Designing a minibinder against a bacterial OsmC family protein

The surface that the binder covered on this bacterial OsmC family protein was largely helical, with nonpolar side chains lying beside charged and polar ones. The binder was a minibinder of 65 residues.

Target sequence: MNTAIAKYQQGKLSHGIQVGNHTLVSDVSVAEGGEDLGPSPHDYLAVALAACTALTLRMYALRKGWPLQSADTTVILDHQKAASKFDRKIHLVGELNDEQKARLLDIANHCPIHQALSGKIDIVTSLV

Starting binder sequence: SREEDNQRIADLNDAVQDKVEHDPSLSDAQRKRLSDESENAFFNYFLGGALAADVIAELESLLAQ

Predicted structure:
């Protein structure tokens, strides 16, 4: 499991992000005081669920030999209300029957990010 | 090794799913639970960063039920 590191480099609010050998950027919109140079932290939370869902479905279909071409996953996160709501929509591309589609919908619930977001979250904080 | 752990976990998950499909003593509820818990353990390892030893122990426990 890779460590995620966010470091300020330059600009108003943007941060460089390193995860293993991968480099990303995070920022906020101009209206929020940033420069819109990369996804916001809110966006990355939606990205995590969308990516985890698509990967889980593809891995499962490959293992079953099912003709899934793509599991196009859209996530909208509404964080402004009393409870966070993830609206996840999955478009299954491929010659799949109804039983296969129903199973894939069920399997989407077993992606680890879905499980983590719907369970108890413990955040431990320290200075180093 | 990681390659050995990957293969063992995949094999254990396959064994649980084969039990679910072929064990006539299981109720429909037991089949669903075992299948779901096994897939959950599989994806926790491959996508969720769970430790191989913990996932192997869980899958072995499911197979023994």

All structures here were modelled, and changes in binding were computed, not measured in a laboratory.

The starting binder met the target through its second helix. Its Phe43, Phe46 and Leu47 covered a mostly nonpolar patch formed by the target's Leu55, Thr56, Met59, Tyr60, Ile107 and Pro112. The binder's Glu39 and Phe42 met target Arg63, while its Lys32, Ser35 and Asp36 made polar contacts with target Arg103 and Asp106. Each trial altered the best design so far, called the parent sequence.

In the first trial, when it came to Glu39Trp, predicted binding to the target got worse. The glutamate had rested against the target's Tyr60 and Ile107 and formed a salt bridge with Arg63. Tryptophan cannot keep that charge pairing, which may have mattered here, but the variant could not be placed reliably enough to tell.

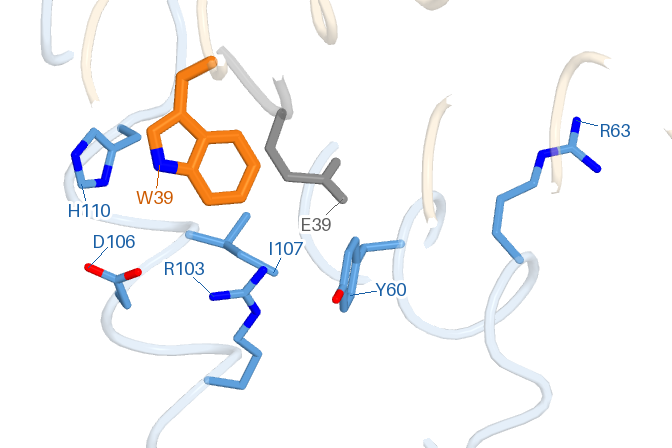
Glu39Trp near target Tyr60, Arg63 and Ile107, with the old side chain in gray, the new one in orange and target residues in blue. Throughout, dashed lines are the polar contacts of just the one model drawn; the text goes by what most predictions agree on, which may be fewer bonds.

Predicted binding by the Phe43Trp and Phe46Ile variant trailed far behind that of the parent sequence. Phe43 had sat amid the target's Thr56, Met59, Tyr60, Ile107 and Pro112, with Phe46 against Met59. No dependable complex emerged. A larger ring might have crowded the patch, or isoleucine might have covered the methionine poorly.

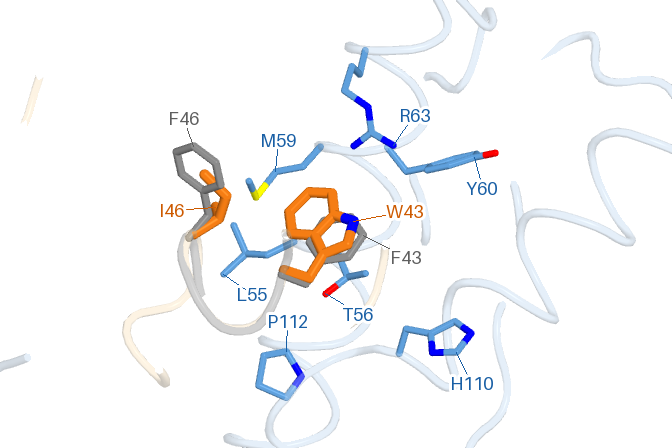
Phe43Trp and Phe46Ile, laid onto the parent's pose, near target Thr56, Met59, Tyr60 and Pro112.

As for Phe42Ile, Phe43Leu and Leu47Lys together, the binder ended up with weaker predicted binding. Its position on the target was uncertain. The mutations removed the rings lying against target Arg63 and the nonpolar patch, and put a charge where leucine had touched Leu55, Thr56, Met59 and Pro112. Any of these could have been costly.

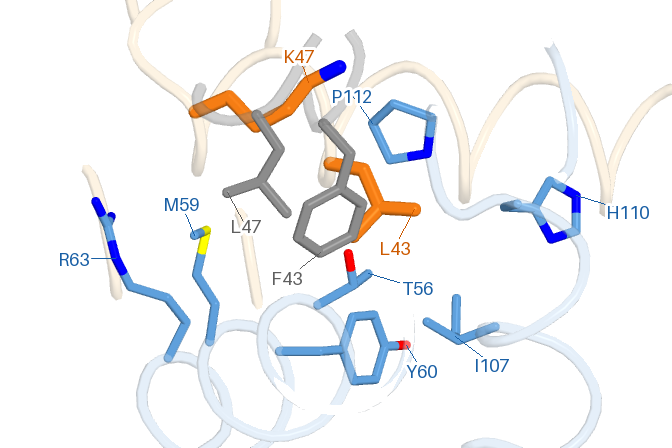
Phe43Leu and Leu47Lys near target Thr56, Met59, Tyr60 and Pro112.

With Leu47Thr alone, predicted binding got worse. The shorter, more polar threonine only grazed the target residues that leucine had covered. The binder's Asp36 and Asn40 gained hydrogen bonds to target His110, but these apparently did not make up for the lost nonpolar packing.

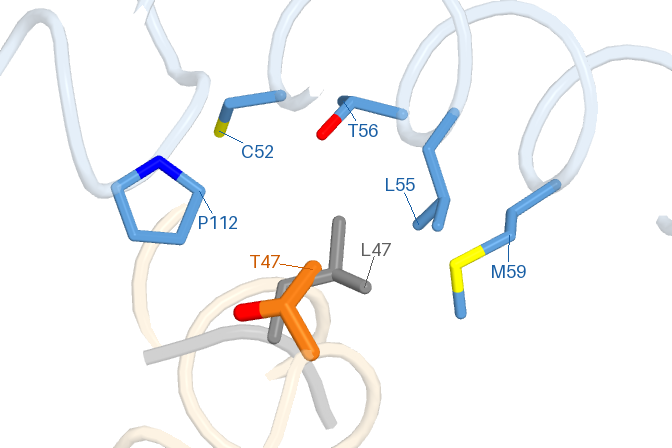
Leu47Thr near target Leu55, Thr56, Met59 and Pro112.

Computed binding by the Phe43His variant fell short of the parent's. Histidine kept contact with the target's Thr56, Met59 and Pro112 but lost Tyr60 and Ile107. This suggested that a smaller, more polar ring could not span the patch as phenylalanine did.

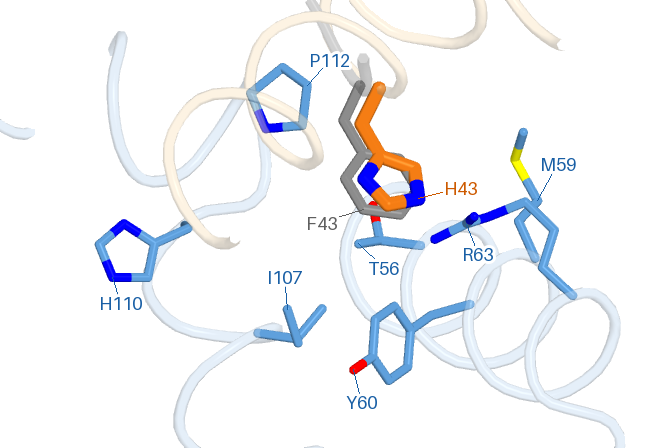
Phe43His near target Thr56, Met59, Tyr60, Ile107 and Pro112.

As for Asn13Lys, Lys32Gly and Phe42His, the binder was predicted to bind less well. Asn13, in the first helix, had brushed target Arg63, Phe42 had lain against it, and Lys32 had paired with target Asp106. The new contacts could not be determined. Lysine near arginine risks repulsion, and glycine both removes a charge and tends to loosen a helix, so several causes were plausible.

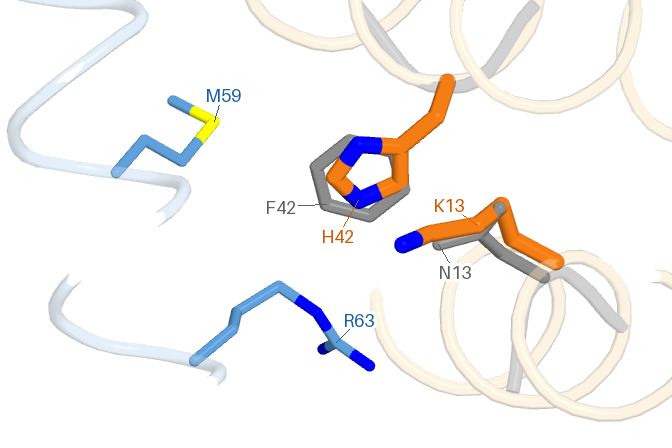
Phe42His and Asn13Lys near target Met59 and Arg63.

When it came to Glu39Ser, predicted binding declined. Serine lacks the charge to pair with target Arg63 and offers little surface to Tyr60 and Ile107. That was a likely explanation, although the variant had no trustworthy placement to confirm it.

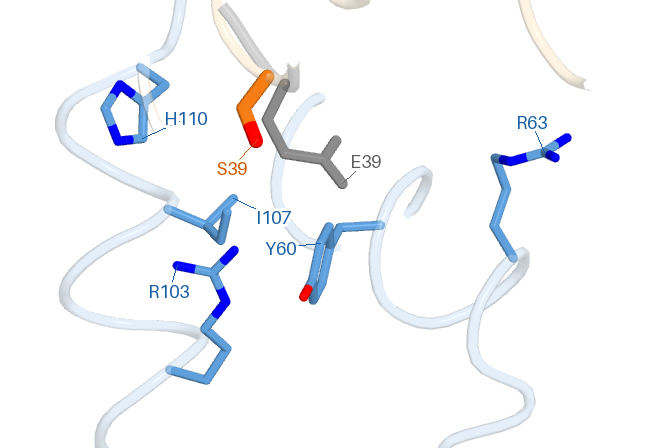
Glu39Ser near target Tyr60, Arg63 and Ile107.

Predicted binding by the Leu47Val variant resembled that of the parent sequence, which was retained. Valine lost the target's Thr56 but still packed against Leu55, Met59 and Pro112. Valine and threonine are similar in shape, so their different outcomes pointed to the value of nonpolar character here.

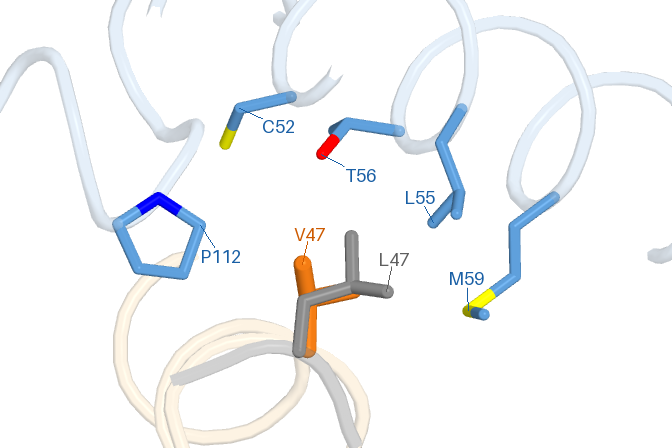
Leu47Val near target Leu55, Thr56, Met59 and Pro112.

As for Asp36Tyr, the binder ended up binding worse in the prediction. Aspartate had formed a salt bridge with target Arg103 and touched His110, despite lying near the like charge of Asp106. Tyrosine kept His110 and hydrogen bonded to Gln115, while the binder's Glu39 picked up Arg103 and His110. However, the bridge from binder Lys32 to Asp106 disappeared. The rearranged network seemed a poorer fit than the original.

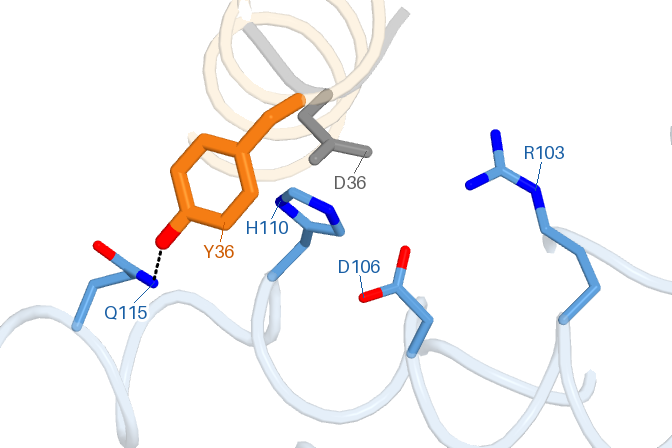
Asp36Tyr near target Arg103, Asp106, His110 and Gln115.

Now, when it came to Asn44Gln, predicted binding got better. Asparagine had scarcely reached target Pro112, whereas glutamine, longer by a methylene group, packed against it. The binder's Asn40 also settled against target His110 and hydrogen bonded to it. The extra reach probably filled out this edge of the interface, and the variant became the parent sequence.

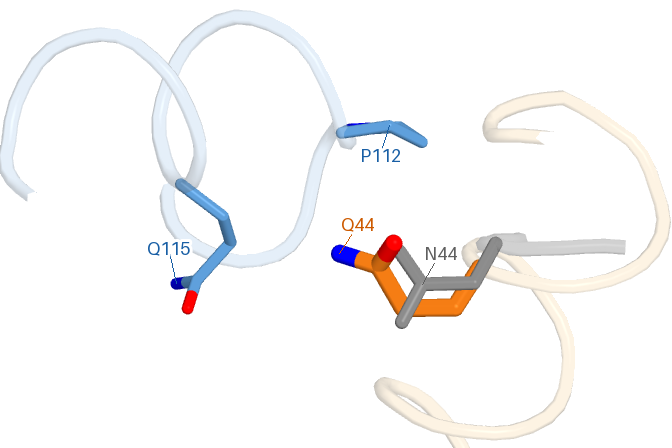
Asn44Gln near target Pro112 and Gln115.

Predicted binding by the Lys32Pro and Glu39Lys variant lagged far behind the new parent's. The salt bridges to target Asp106 and Arg63 both depended on the replaced residues, and no reliable arrangement was found without them. Proline disrupts helices, and lysine at position 39 would face a positive arginine, so either mutation could have done harm.

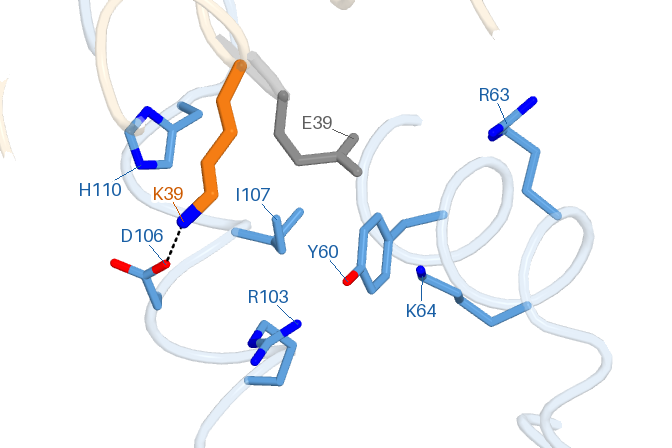
Glu39Lys near target Tyr60, Arg63, Lys64 and Ile107.

As for Asn40Ile and Phe42Lys, the binder was expected to bind about as well as before, and neither mutation was kept. Isoleucine touched target His110 without the hydrogen bond, and lysine replaced ring packing on Arg63 with a nearby like charge. The binder's Asn13, Asp14 and Gln17 now engaged that arginine, while Lys32, Ser35 and Glu39 lost their contacts with target Asp106, Arg103 and Ile107, respectively. Gains along the first helix may have balanced losses along the second.

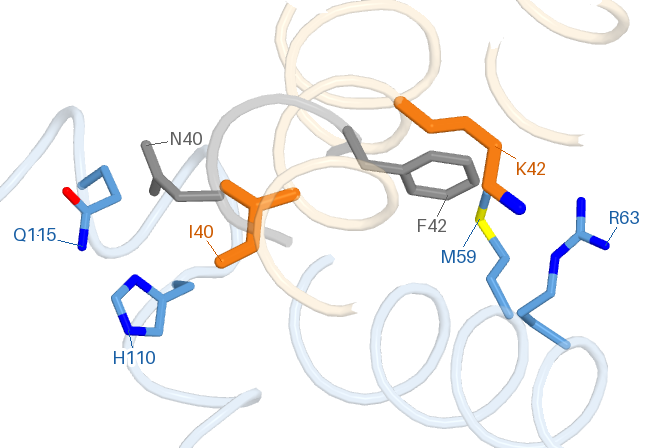
Asn40Ile and Phe42Lys near target Met59, Arg63, His110 and Gln115.

With Lys32Glu, Glu39Trp and Phe43Ala, predicted binding got much worse. The variant had no credible position on the target. Glutamate reversed the charge facing target Asp106, tryptophan removed the charge facing Arg63, and alanine stripped the ring from the nonpolar patch. Their separate effects could not be distinguished.

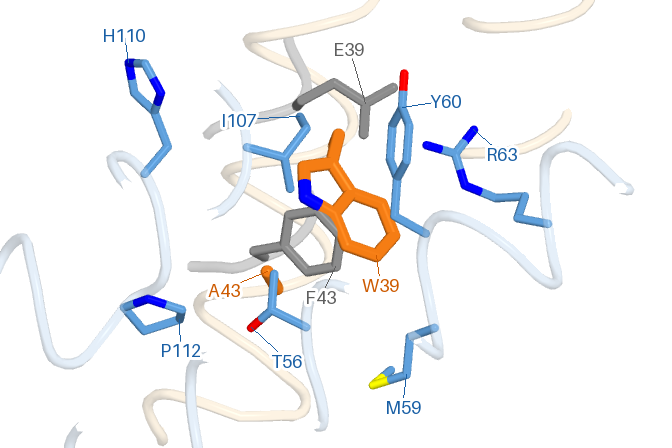
Glu39Trp and Phe43Ala near target Thr56, Met59, Tyr60, Arg63 and Pro112.

Predicted binding by the Ala10Lys and Glu39Trp variant surpassed that of the parent sequence. Ala10 had made no lasting contact, but Lys10 packed against target Arg63 and formed a backbone hydrogen bond with it. Trp39 lay against the target's Tyr60, Arg63 and Ile107, and binder Asp14 gained a salt bridge to Arg63. These gains came as binder Asn40 drew away from target His110 and Phe43 from Met59.

Both mutations were carried forward. Glu39Trp alone had lowered predicted binding in the starting design, so its effect seemed to depend on context, which now included Lys10 and Gln44. Perhaps the large ring became acceptable once Asp14 supplied the negative partner for the arginine.

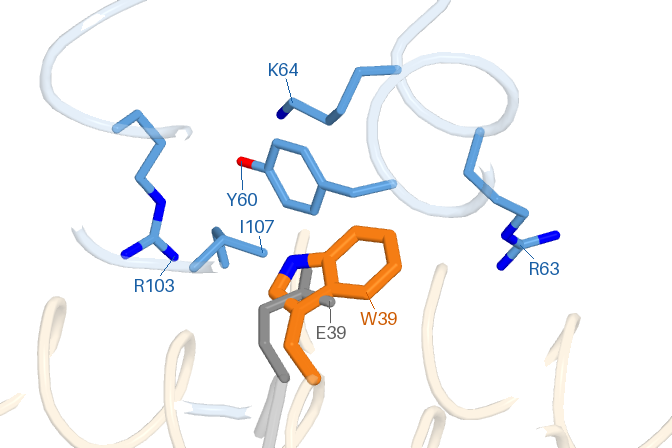
Glu39Trp near target Tyr60, Arg63, Lys64 and Ile107.

As for Arg8Glu, the binder's predicted binding ended up about where it had been, and the parent stayed. Neither side chain at this position in the first helix made steady contact with the target, which probably explained why reversing the charge mattered so little.

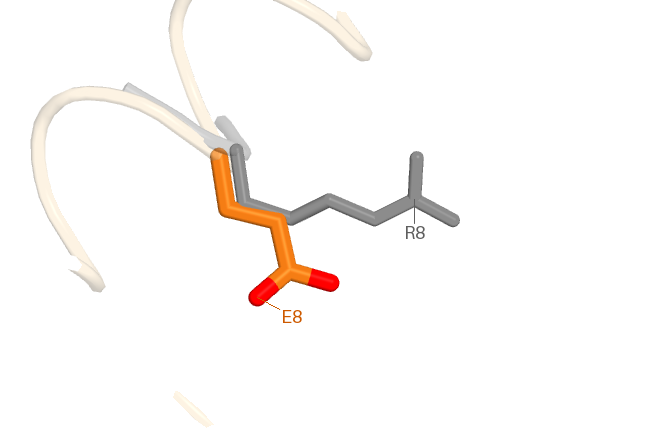
Arg8Glu, with no target residue close enough to be drawn.

When it came to Asn13Leu, Phe46Met and Leu47Ala, computed binding weakened. Leu13 only skimmed target Arg63, as asparagine had, and Met46 preserved the packing on Met59. Ala47 hardly reached Leu55, Met59 and Pro112, while binder Lys10 lost its backbone hydrogen bond and had its charge close to Arg63. Thinner packing at position 47 fitted the threonine result, although this trial did not isolate it.

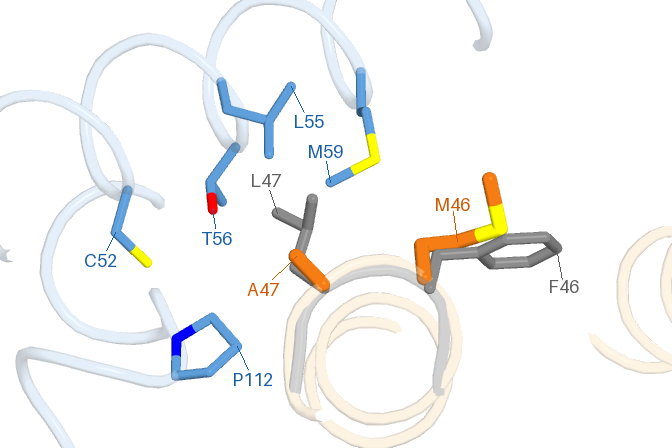
Leu47Ala and Phe46Met near target Leu55, Thr56, Met59 and Pro112.

Predicted binding by the Trp39Lys, Phe43Lys and Gln44Trp variant fell far below the parent's. Lysines replaced the rings covering the target's Tyr60 and Ile107, and a bulky tryptophan replaced the glutamine against Pro112. The resulting complex was too uncertain to interpret, but burying positive charges on a nonpolar surface flanked by arginines would probably be unfavorable.

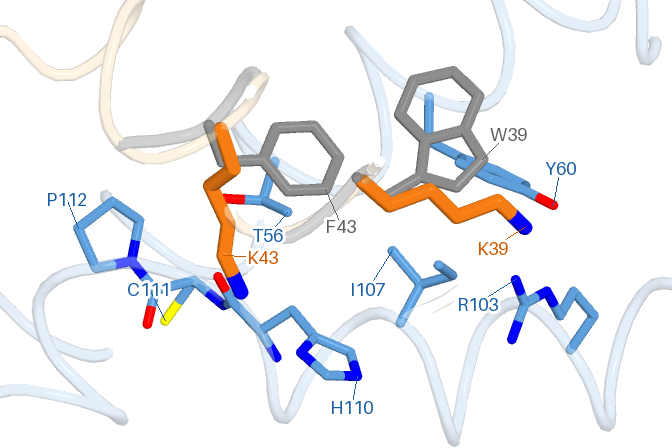
Phe43Lys and Trp39Lys, laid onto the parent's pose, near target Thr56, Tyr60, Ile107 and Pro112.

As for Arg8Glu, Gln17Glu and Asn40Ser, the binder ended up with better predicted binding, and all three were kept. Glu17 formed a salt bridge with target Lys64, where glutamine had made no steady contact. Ser40 packed against target His110, which asparagine had only brushed in this parent. Glu8 remained out of contact and had changed little on its own, so the gain more likely came from position 17, position 40 or both.

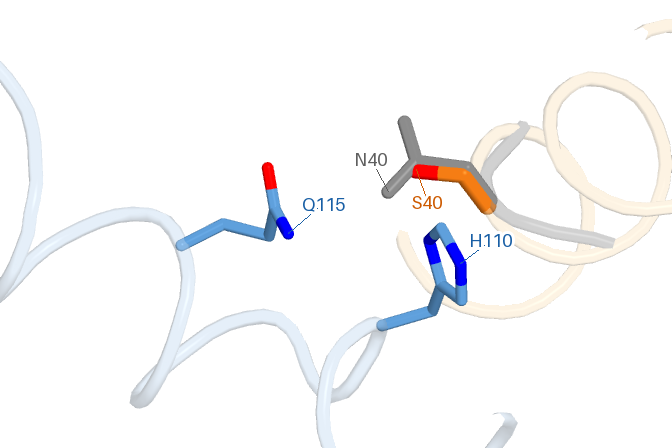
Asn40Ser near target His110 and Gln115.

This variant was the best overall, with a confidently modelled interface and far better predicted binding than the starting design. It carried Arg8Glu, Ala10Lys, Gln17Glu, Glu39Trp, Asn40Ser and Asn44Gln.

Final binder sequence: SREEDNQEIKDLNDAVEDKVEHDPSLSDAQRKRLSDESWSAFFQYFLGGALAADVIAELESLLAQ

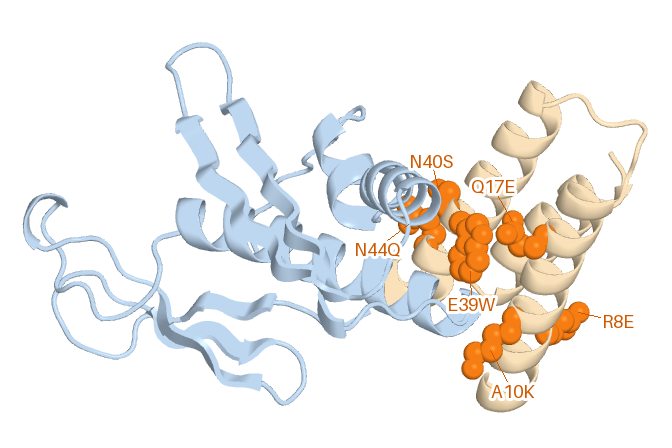
The whole final complex, with the target in pale blue, the binder in pale orange and side chains that differ from the start as orange spheres.

Taken together, the predictions favored a nonpolar center with matched charges around it. On the binder, that meant phenylalanine at position 43 over the target's Thr56, Tyr60, Ile107 and Pro112, leucine or valine at 47 against Leu55 and Met59, and glutamine at 44 reaching Pro112. Phe46 covered target Met59, though it was never tested alone. Position 39 suited either glutamate paired with target Arg63 or, alongside Lys10 and Gln44, tryptophan spread over Tyr60, Arg63 and Ile107.

At the edges, the favored design surrounded target Arg63 with binder Lys10, Asn13, Asp14 and Phe42, and set Glu17 against target Lys64. Its Lys32 paired with target Asp106, its Ser35 and Asp36 met Arg103, and its Ser40 rested on His110. The predictions argued against histidine at binder position 43, threonine at 47, serine at 39 and tyrosine at 36. With less certainty, since these came in combinations, they also discouraged lysine at 39, 43 or 47, alanine at 43 or 47, and glycine, proline or glutamate at 32.